# Substitutions at the interface of an antibody Fv and a Rap1a domain protein

The starting design is an antibody Fv modelled against a Rap1a immunity protein domain-containing protein from Methylophaga. All structures and binding effects described here are computed, not measured.

Target sequence: MKHYIKTLLLLVLYSAVVVAEDEPDKQCLQISSLTGDYFAQRLEGKTMGEMQQATPPEFMHTEFFKVIDLAINLAFTFPESQTEEQVEQAVYDNCLQHKDH

Starting design: VH: EVQLVQSGAEVKKPGSSVKVSCKASGGSFRTSTISWVRQAPGQGLEWMGGIYVIIDTANYAQKFQGRVTITADESTSTAYMELSSLRSEDTAVYYCARKIITTQDDTIWGQGTLVTVSS VL: NFMLTQPHSVSESPGKTVTISCTRSSGEKIGNSLYWYQQRPGSAPTTVIYRAKYRPSGVPDRFSGSIDSSSNSASLTISGLKTEDEADYYCQSFDETQKTHVFGGGTKLTVL

Predicted complex (target, then binder):
Amino acid sequence: MKHYIKTLLLLVLYSAVVVAEDEPDKQCLQISSLTGDYFAQRLEGKTMGEMQQATPPEFMHTEFFKVIDLAINLAFTFPESQTEEQVEQAVYDNCLQHKDH
Amino acid sequence: EVQLVQSGAEVKKPGSSVKVSCKASGGSFRTSTISWVRQAPGQGLEWMGGIYVIIDTANYAQKFQGRVTITADESTSTAYMELSSLRSEDTAVYYCARKIITTQDDTIWGQGTLVTVSS
Amino acid sequence: NFMLTQPHSVSESPGKTVTISCTRSSGEKIGNSLYWYQQRPGSAPTTVIYRAKYRPSGVPDRFSGSIDSSSNSASLTISGLKTEDEADYYCQSFDETQKTHVFGGGTKLTVL
Repeated sequence: MKHYIKTLLLLVLYSAVVVAEDEPDKQCLQISSLTGDYFAQRLEGKTMGEMQQATPPEFMHTEFFKVIDLAINLAFTFPESQTEEQVEQAVYDNCLQHKDH
Repeated sequence: EVQLVQSGAEVKKPGSSVKVSCKASGGSFRTSTISWVRQAPGQGLEWMGGIYVIIDTANYAQKFQGRVTITADESTSTAYMELSSLRSEDTAVYYCARKIITTQDDTIWGQGTLVTVSS
Repeated sequence: NFMLTQPHSVSESPGKTVTISCTRSSGEKIGNSLYWYQQRPGSAPTTVIYRAKYRPSGVPDRFSGSIDSSSNSASLTISGLKTEDEADYYCQSFDETQKTHVFGGGTKLTVL
């Protein structure tokens, strides 16, 4: 009985660790997804001011507003020759690098 | 093209629960806000709650606090609304509605799900 | 919570102009996070105005929205009224205190 319980616990912990190591970084997905969306709007001709005015009021004065504001600014740092997917990937990869150091 | 497809009509007994699904196609699900709005027969629109998928945070109207749970599954691009302790006055058409947080431009509505609560 | 008050019904003749009001009851100012929806009988609602004054693609330019800060209200104006505009109209706004959304009671537009 004790050996079975210890073995089951180790298998559960091992499975949880493997799943956690494979999961995308949630914070980096937030900034990259937002930046990609704003970049697509920039390619459609929307201005930074229009994007700022469209910010949902429920996020104003929150910590998440800082992520929105950063994403809007980042969307104007990429060449228009890039695709939305290229911008998303670049922002995600850069975010991961900053989190590692 | 963006579409929201809801699960089919349901007939429920008082005291039970109902869970309505809302599958989104087209556009970015992560940057969506999914709201749930109901309409009783002959009545107006009533906001029940909504979820900001990107931060996995739901807010509820005070009237429904404690009875409603709104969730989202990014892997299937599907939002859910569960209403518990059903009463006859919960008989309504339940709509999901989507806005994109980055544009806040158009609201796309699902086709509606009729929930009938009767003994 | 605040309330959004709309007239219960309005009526007008084809070709004329109608204005539907949406008044916020609390002391907080009505903001630009305000939406107008049209609902025809038997159908899901559709957006006719978003963020107080903008039209989605496909909505005729005879639909317009505005904010009047002095009366703490929004207005939906439909010019060149057509029989197909006969519907229920709802406004929606954000309650910053409760972090929730509020619908107006709805206005039945009849085109005579």

Residues are numbered sequentially along each chain, not by an antibody convention. The heavy-chain loops lie against a helical face running from target L29 to Q41 and extend to target P56, E58, F59 and F64. The light chain meets target A54, P57 and E58. Each trial is compared with the reference, the best design so far, which is initially the starting design.

## Trial 1: heavy-chain I54V/I101D

Heavy-chain I54 rests against target Q30, L34 and F64, and its backbone hydrogen-bonds to Q30. Heavy-chain I101 also touches target L34. The predicted effect of I54V/I101D on binding is strongly unfavorable.

No reliable pose emerges. Shortening one nonpolar side chain and charging another may spoil the packing around target L34, but their effects cannot be separated.

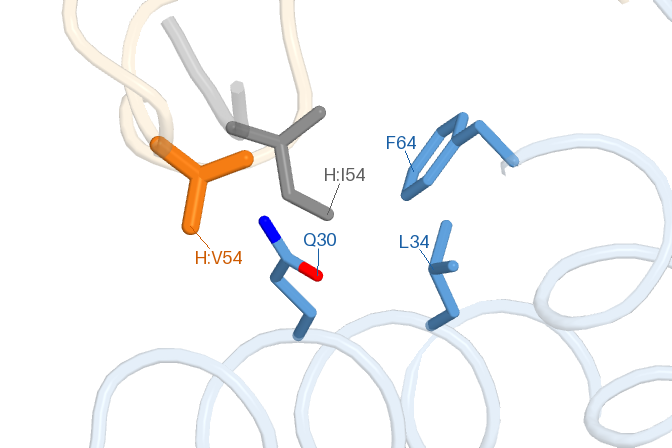
Heavy-chain I54V is overlaid on the reference pose, with the old side chain gray, the new one orange, and target Q30, L34 and F64 blue. The close-ups each come from a single predicted structure, whose polar contacts are dashed; the text counts only contacts that most of the models share.

## Trial 2: heavy-chain T31D/T102N

Heavy-chain T31 touches target S33 and hydrogen-bonds to target D37. Heavy-chain T102 lies against target D37 and Y38 and hydrogen-bonds to target Q41. In the calculation, T31D/T102N appears to compromise binding severely.

The variant cannot be placed with confidence. Repulsion between the new aspartate and target D37 is plausible, although the asparagine may also contribute.

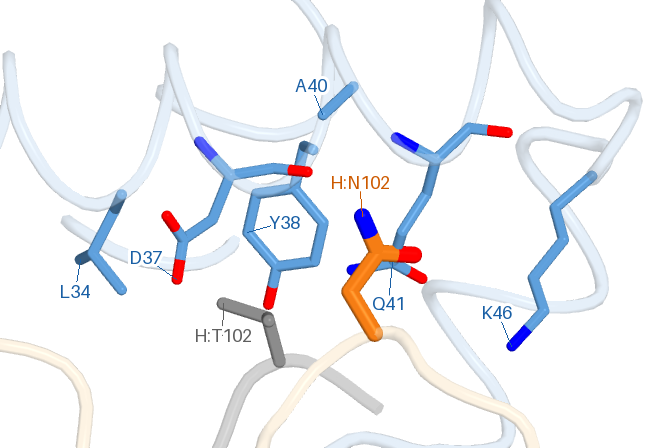
Heavy-chain T102N is overlaid on the reference pose near target D37, Y38 and Q41.

## Trial 3: heavy-chain S28W/light-chain R51V

Heavy-chain S28 only grazes target D37, while light-chain R51 rests on target A54. The predicted binding outcome for S28W/R51V, relative to the reference, is a loss.

The tryptophan hydrogen-bonds to target D37 and E84, and heavy-chain D105 gains a salt bridge to target K46, but the valine makes no lasting contact. These contacts, mostly gains, do not explain the result.

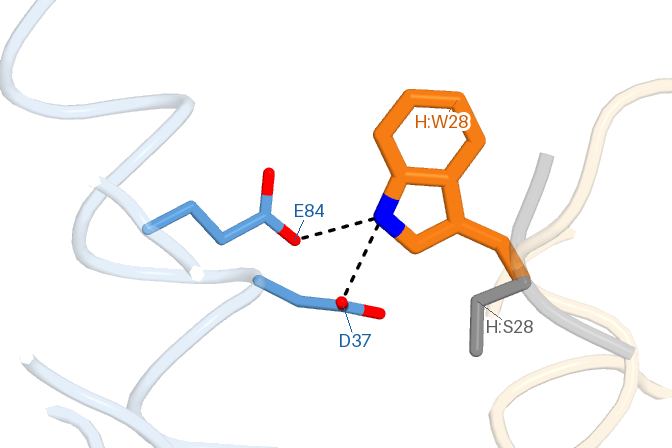
Heavy-chain S28W is shown with target D37 and E84.

## Trial 4: heavy-chain T102A/light-chain F94Y

Heavy-chain T102 hydrogen-bonds to target Q41 beside D37 and Y38, and light-chain F94 lies against target P57 and E58. For the T102A/F94Y variant, the predicted strength of binding grows, and it becomes the reference.

The alanine still touches target D37 and Y38 but gives up the hydrogen bonds, while the tyrosine keeps the phenylalanine's partners. Heavy-chain T31 now reaches target L34, and heavy-chain I101 reaches target P56. A smaller side chain may let the loops settle closer, though neither substitution is tested alone.

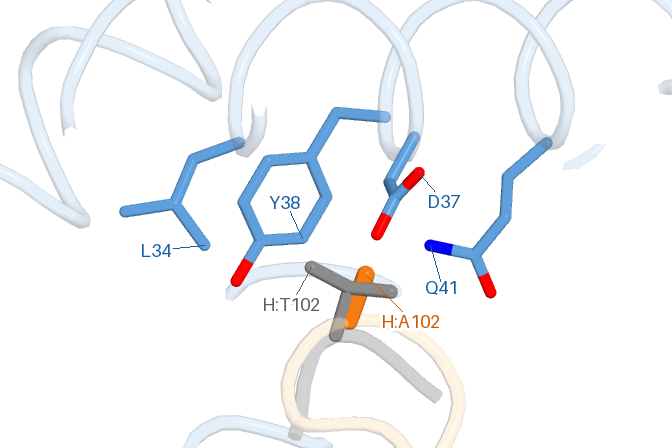
Heavy-chain T102A is shown with target L34, D37, Y38 and Q41.

## Trial 5: light-chain R51A/Y94L

Light-chain R51 touches target A54, and light-chain Y94 touches target P57 and E58. The predicted effect of R51A/Y94L on binding is about neutral, so the reference stands.

The leucine keeps the tyrosine's partners, whereas the alanine loses touch with the target. Heavy-chain S28 and D105 gain polar contacts with target D37 and K46, respectively. Neither replaced side chain seems essential, although these gains could mask a cost.

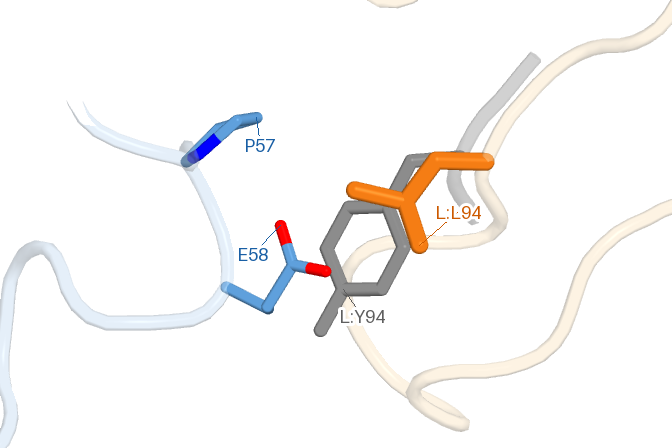
Light-chain Y94L is shown with target P57 and E58.

## Trial 6: heavy-chain S28N/I54Y

Heavy-chain S28 brushes target D37, and heavy-chain I54 sits among target Q30, L34 and F64. As modelled, S28N/I54Y appears to weaken binding greatly.

No dependable pose is found. Tyrosine may be too bulky for the isoleucine's place, but a cost from the asparagine cannot be excluded.

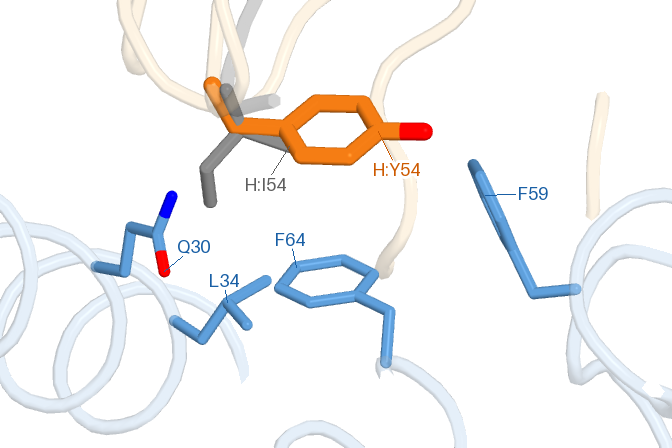
Heavy-chain I54Y is shown with target Q30, L34, F59 and F64.

## Trial 7: heavy-chain Y52R

Heavy-chain Y52 lies against target E58 and F59 and hydrogen-bonds to E58. The predicted binding outcome for Y52R is a gain, and the substitution joins the reference.

The arginine hydrogen-bonds to the backbone of target E58 and stays against F59. Heavy-chain I54 now also reaches target F59, and light-chain E96 hydrogen-bonds to target H61. Arginine probably suits this spot because its flexible stem can lie along an aromatic ring while its tip donates a hydrogen bond.

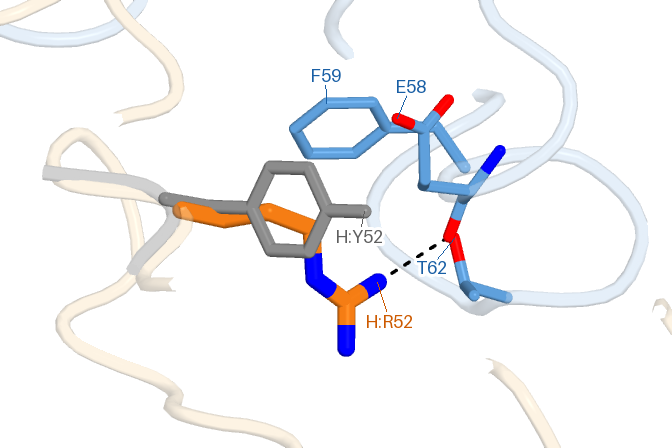
Heavy-chain Y52R is shown with target E58, F59 and T62.

## Trial 8: heavy-chain A102D/light-chain R51S

Heavy-chain A102 abuts target D37 and Y38, and light-chain R51 meets target A54. For the A102D/R51S variant, the predicted strength of binding shrinks sharply.

The pose is uncertain. Since losing the arginine is tolerated in trial 5, the likelier cause is a new negative charge beside target D37.

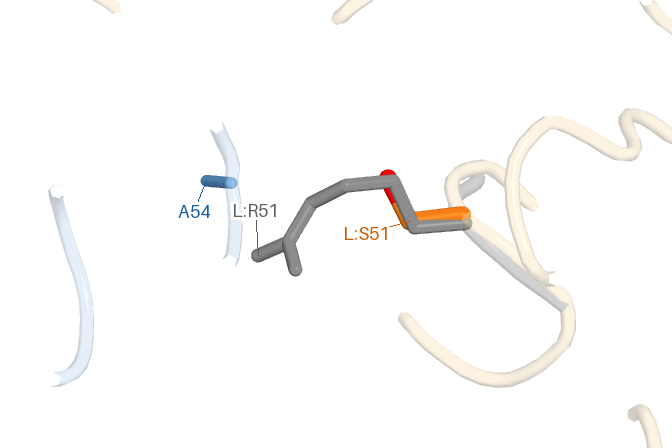
Light-chain R51S is overlaid on the reference pose near target A54.

## Trial 9: heavy-chain T33I/light-chain S33D

Heavy-chain T33 scarcely reaches target F59, while light-chain S33 touches target P57. The predicted effect of T33I/S33D on binding is favorable, and both substitutions are carried forward.

The isoleucine fits against target P56 and F59, and the aspartate remains on target P57. Heavy-chain K99 gains a salt bridge to target E58, and heavy-chain Q104 reaches target A54. Better coverage of a nonpolar patch is a reasonable explanation, but the credit belongs to the pair.

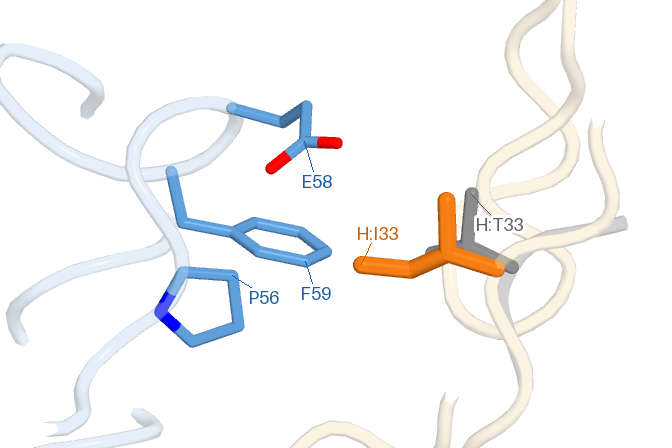
Heavy-chain T33I is shown with target P56, E58 and F59.

## Trial 10: heavy-chain T31V

Heavy-chain T31 touches target S33 and L34 and hydrogen-bonds to target D37. In the calculation, T31V appears to compromise binding severely.

The variant has no reliable pose. Valine is nearly the shape of threonine but has a methyl in place of the hydroxyl, so this single substitution suggests that the hydrogen bond to target D37 is important.

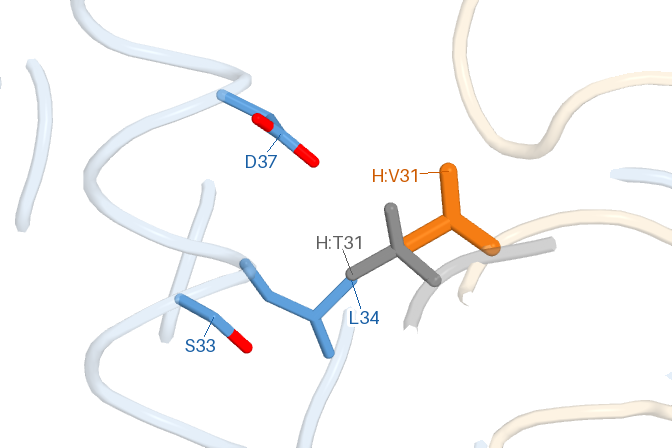
Heavy-chain T31V is shown with target S33, L34 and D37.

## Trial 11: heavy-chain T103N/light-chain H101A

Heavy-chain T103 rests on target Q41, and light-chain H101 hydrogen-bonds to target E58. The predicted binding outcome for T103N/H101A is little change, and the reference is kept.

The asparagine stays on target Q41, but the histidine's bond is lost. Light-chain E96 gains contacts with target P57 and M60, and heavy-chain Q104 trades its packing for a hydrogen bond to the backbone of target A54. Gains and losses may cancel.

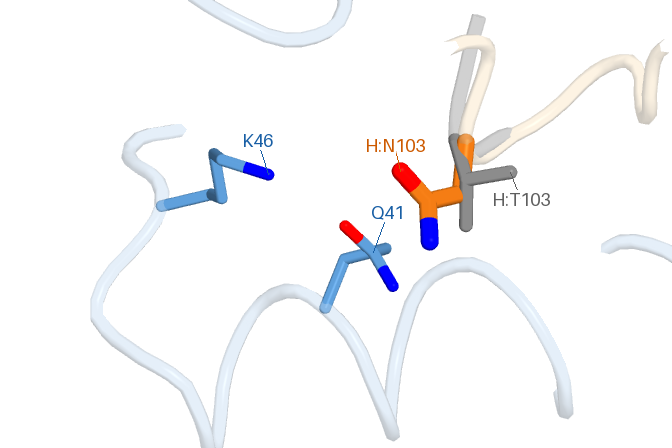
Heavy-chain T103N is shown with target Q41 and K46.

## Trial 12: heavy-chain R30I/I33N

Heavy-chain R30 lies along target L29 and hydrogen-bonds to target S33. Heavy-chain I33 covers target P56 and F59. For the R30I/I33N variant, the predicted strength of binding falls steeply.

The new isoleucine keeps target L29 but cannot supply the hydrogen bond, and the asparagine only skims target P56, E58 and F59. The salt bridge from heavy-chain K99 also disappears. Weakening both areas at once probably accounts for the large loss.

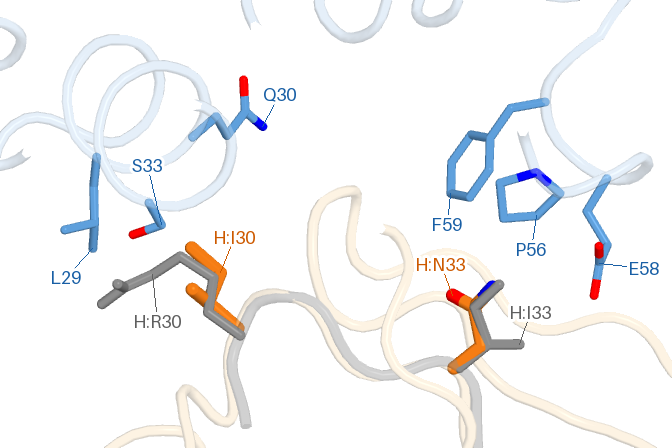
Heavy-chain R30I/I33N is shown with target L29, S33, P56, E58 and F59.

## Trial 13: heavy-chain I33K/D105T

Heavy-chain I33 sits against target P56 and F59, while heavy-chain D105 has only marginal contact with target K46. The predicted effect of I33K/D105T on binding is strongly unfavorable.

No trustworthy pose results. Lysine's charge is probably a poor match for the nonpolar patch, and removing an acid near target K46 may add to the cost.

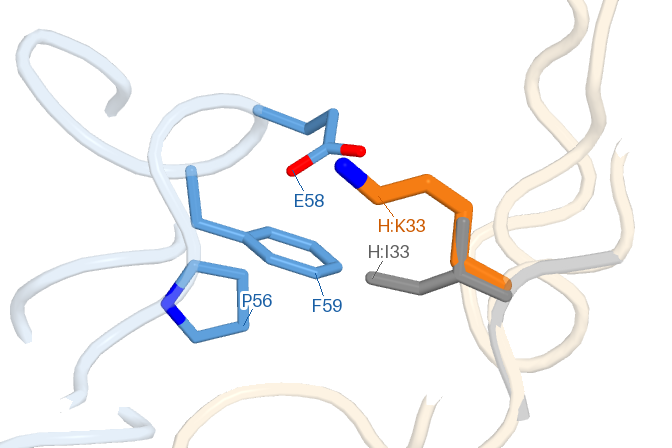
Heavy-chain I33K is overlaid on the reference pose near target P56, E58 and F59.

## Trial 14: heavy-chain S28T/T103N

Heavy-chain S28 grazes target D37, and heavy-chain T103 touches target Q41. As modelled, S28T/T103N appears to be neutral for binding and is not carried forward.

The new threonine hydrogen-bonds to target D37, and the asparagine retains target Q41. Heavy-chain I101 gains target I68, while heavy-chain Q104 loses target A54. The added hydrogen bond may do little more than replace one with water.

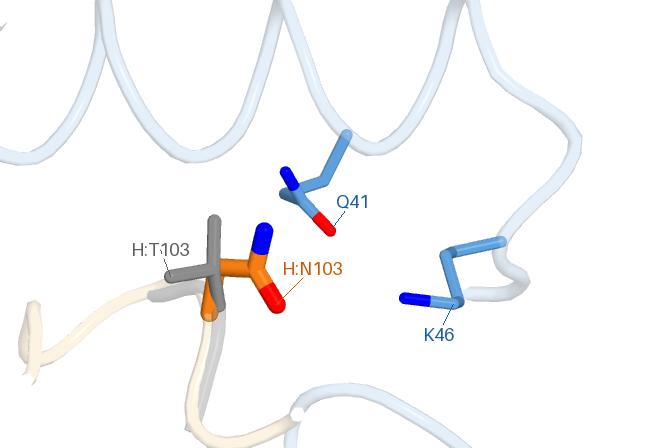
Heavy-chain T103N is shown beside target Q41 and K46.

## Trial 15: heavy-chain R52Y

Heavy-chain R52 touches target E58 and F59 and hydrogen-bonds to the E58 backbone. The predicted binding outcome for R52Y, which restores the starting residue, is a loss.

The tyrosine touches both residues but lacks the hydrogen bond, and heavy-chain I33, I54 and I55 all lose contact with target F59. Together with trial 7, this suggests that arginine helps its neighbors close around that ring.

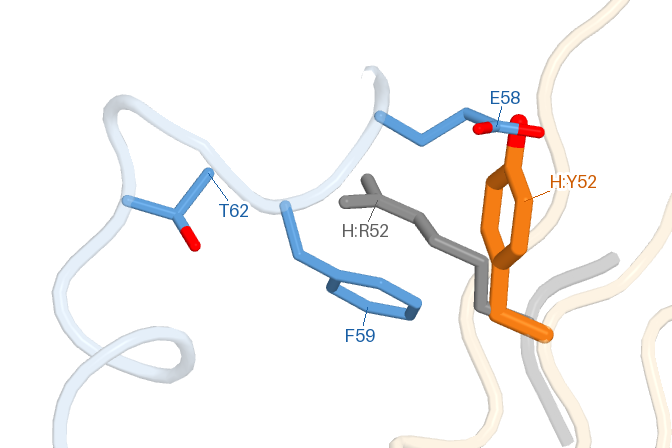
Heavy-chain R52Y is shown with target E58, F59 and T62.

## Trial 16: heavy-chain I54V/I55W

Heavy-chain I54 contacts target Q30, L34, F59 and F64, sharing the two phenylalanines with heavy-chain I55. For the I54V/I55W variant, the predicted strength of binding shrinks greatly.

The complex cannot be modelled with confidence. Valine may leave a gap, tryptophan may crowd the rings, or both may occur.

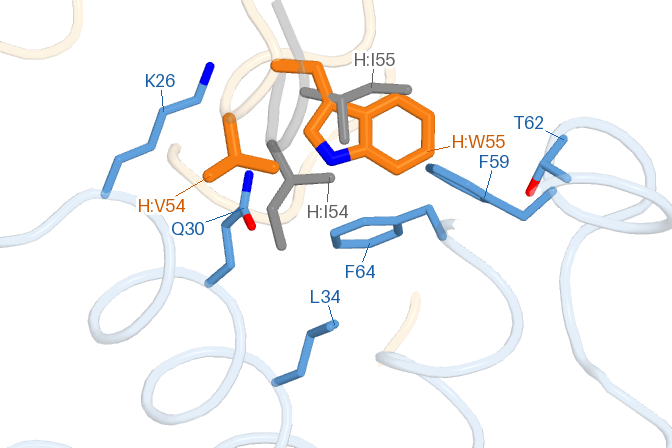
Heavy-chain I54V/I55W is overlaid on the reference pose near target Q30, L34, F59 and F64.

## Trial 17: heavy-chain T103N/Q104P

Heavy-chain T103 meets target Q41, and heavy-chain Q104 meets target A54 and P56. The predicted effect of T103N/Q104P on binding is about neutral, leaving the reference unchanged.

The asparagine keeps target Q41, while the proline keeps only target A54. Heavy-chain S28 gains a hydrogen bond to target D37, and heavy-chain I101 reaches target I68. This stretch of the loop seems to tolerate change.

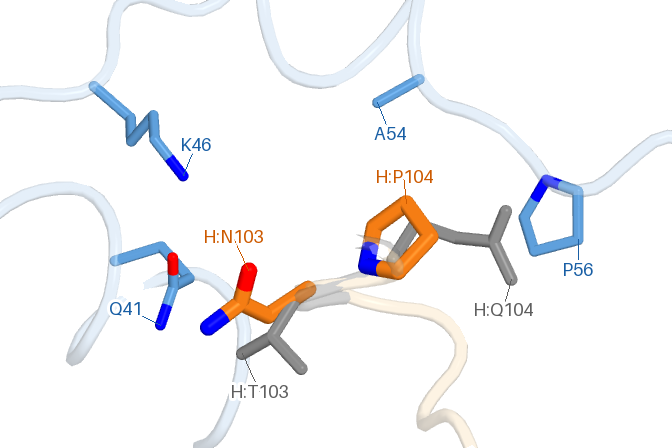
Heavy-chain T103N/Q104P is shown with target Q41, K46, A54 and P56.

## The final design: heavy-chain T33I/Y52R/T102A and light-chain S33D/F94Y

The best design is the variant from trial 9, which includes the substitutions of trials 4 and 7. Its interface is confidently modelled, and it is predicted to bind far better than the starting design.

Final design: VH: EVQLVQSGAEVKKPGSSVKVSCKASGGSFRTSIISWVRQAPGQGLEWMGGIRVIIDTANYAQKFQGRVTITADESTSTAYMELSSLRSEDTAVYYCARKIIATQDDTIWGQGTLVTVSS VL: NFMLTQPHSVSESPGKTVTISCTRSSGEKIGNDLYWYQQRPGSAPTTVIYRAKYRPSGVPDRFSGSIDSSSNSASLTISGLKTEDEADYYCQSYDETQKTHVFGGGTKLTVL

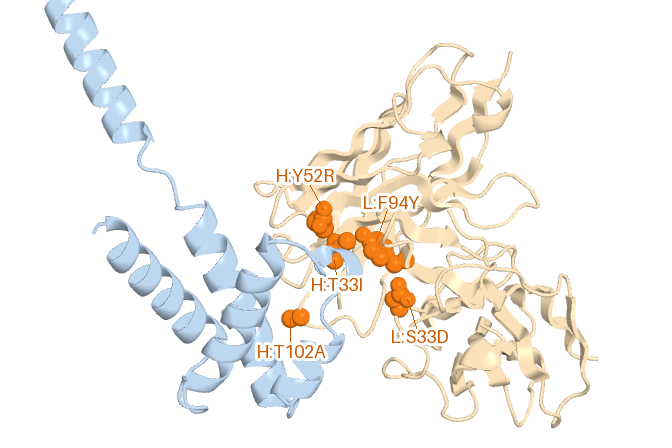
The whole final complex is shown with the target pale blue, the binder pale orange, and the side chains that differ from the start as orange spheres.

## What this target wants from a binder

The predictions favor branched nonpolar side chains over target L34, P56, F59 and F64, supplied here by heavy-chain I33, I54, I55 and I101. Variants that put charged, polar or differently sized residues at these positions fare much worse, although each carries two substitutions.

The clearest preferences come from single substitutions. Threonine is favored over valine at heavy-chain position 31, probably for its hydrogen bond to target D37, and arginine over tyrosine at heavy-chain position 52, beside target E58 and F59. With less certainty, the predictions favor a small, uncharged residue at heavy-chain position 102 and keeping heavy-chain R30 against target L29 and S33. Heavy-chain K99 pairs with target E58, though its contribution is untested.

There appears to be more freedom at heavy-chain positions 103 and 104 and light-chain positions 94 and 101. The predictions chiefly argue against placing an acid beside target D37, removing the hydroxyl that bonds to it, or disturbing the close nonpolar fit around target L34 and F59.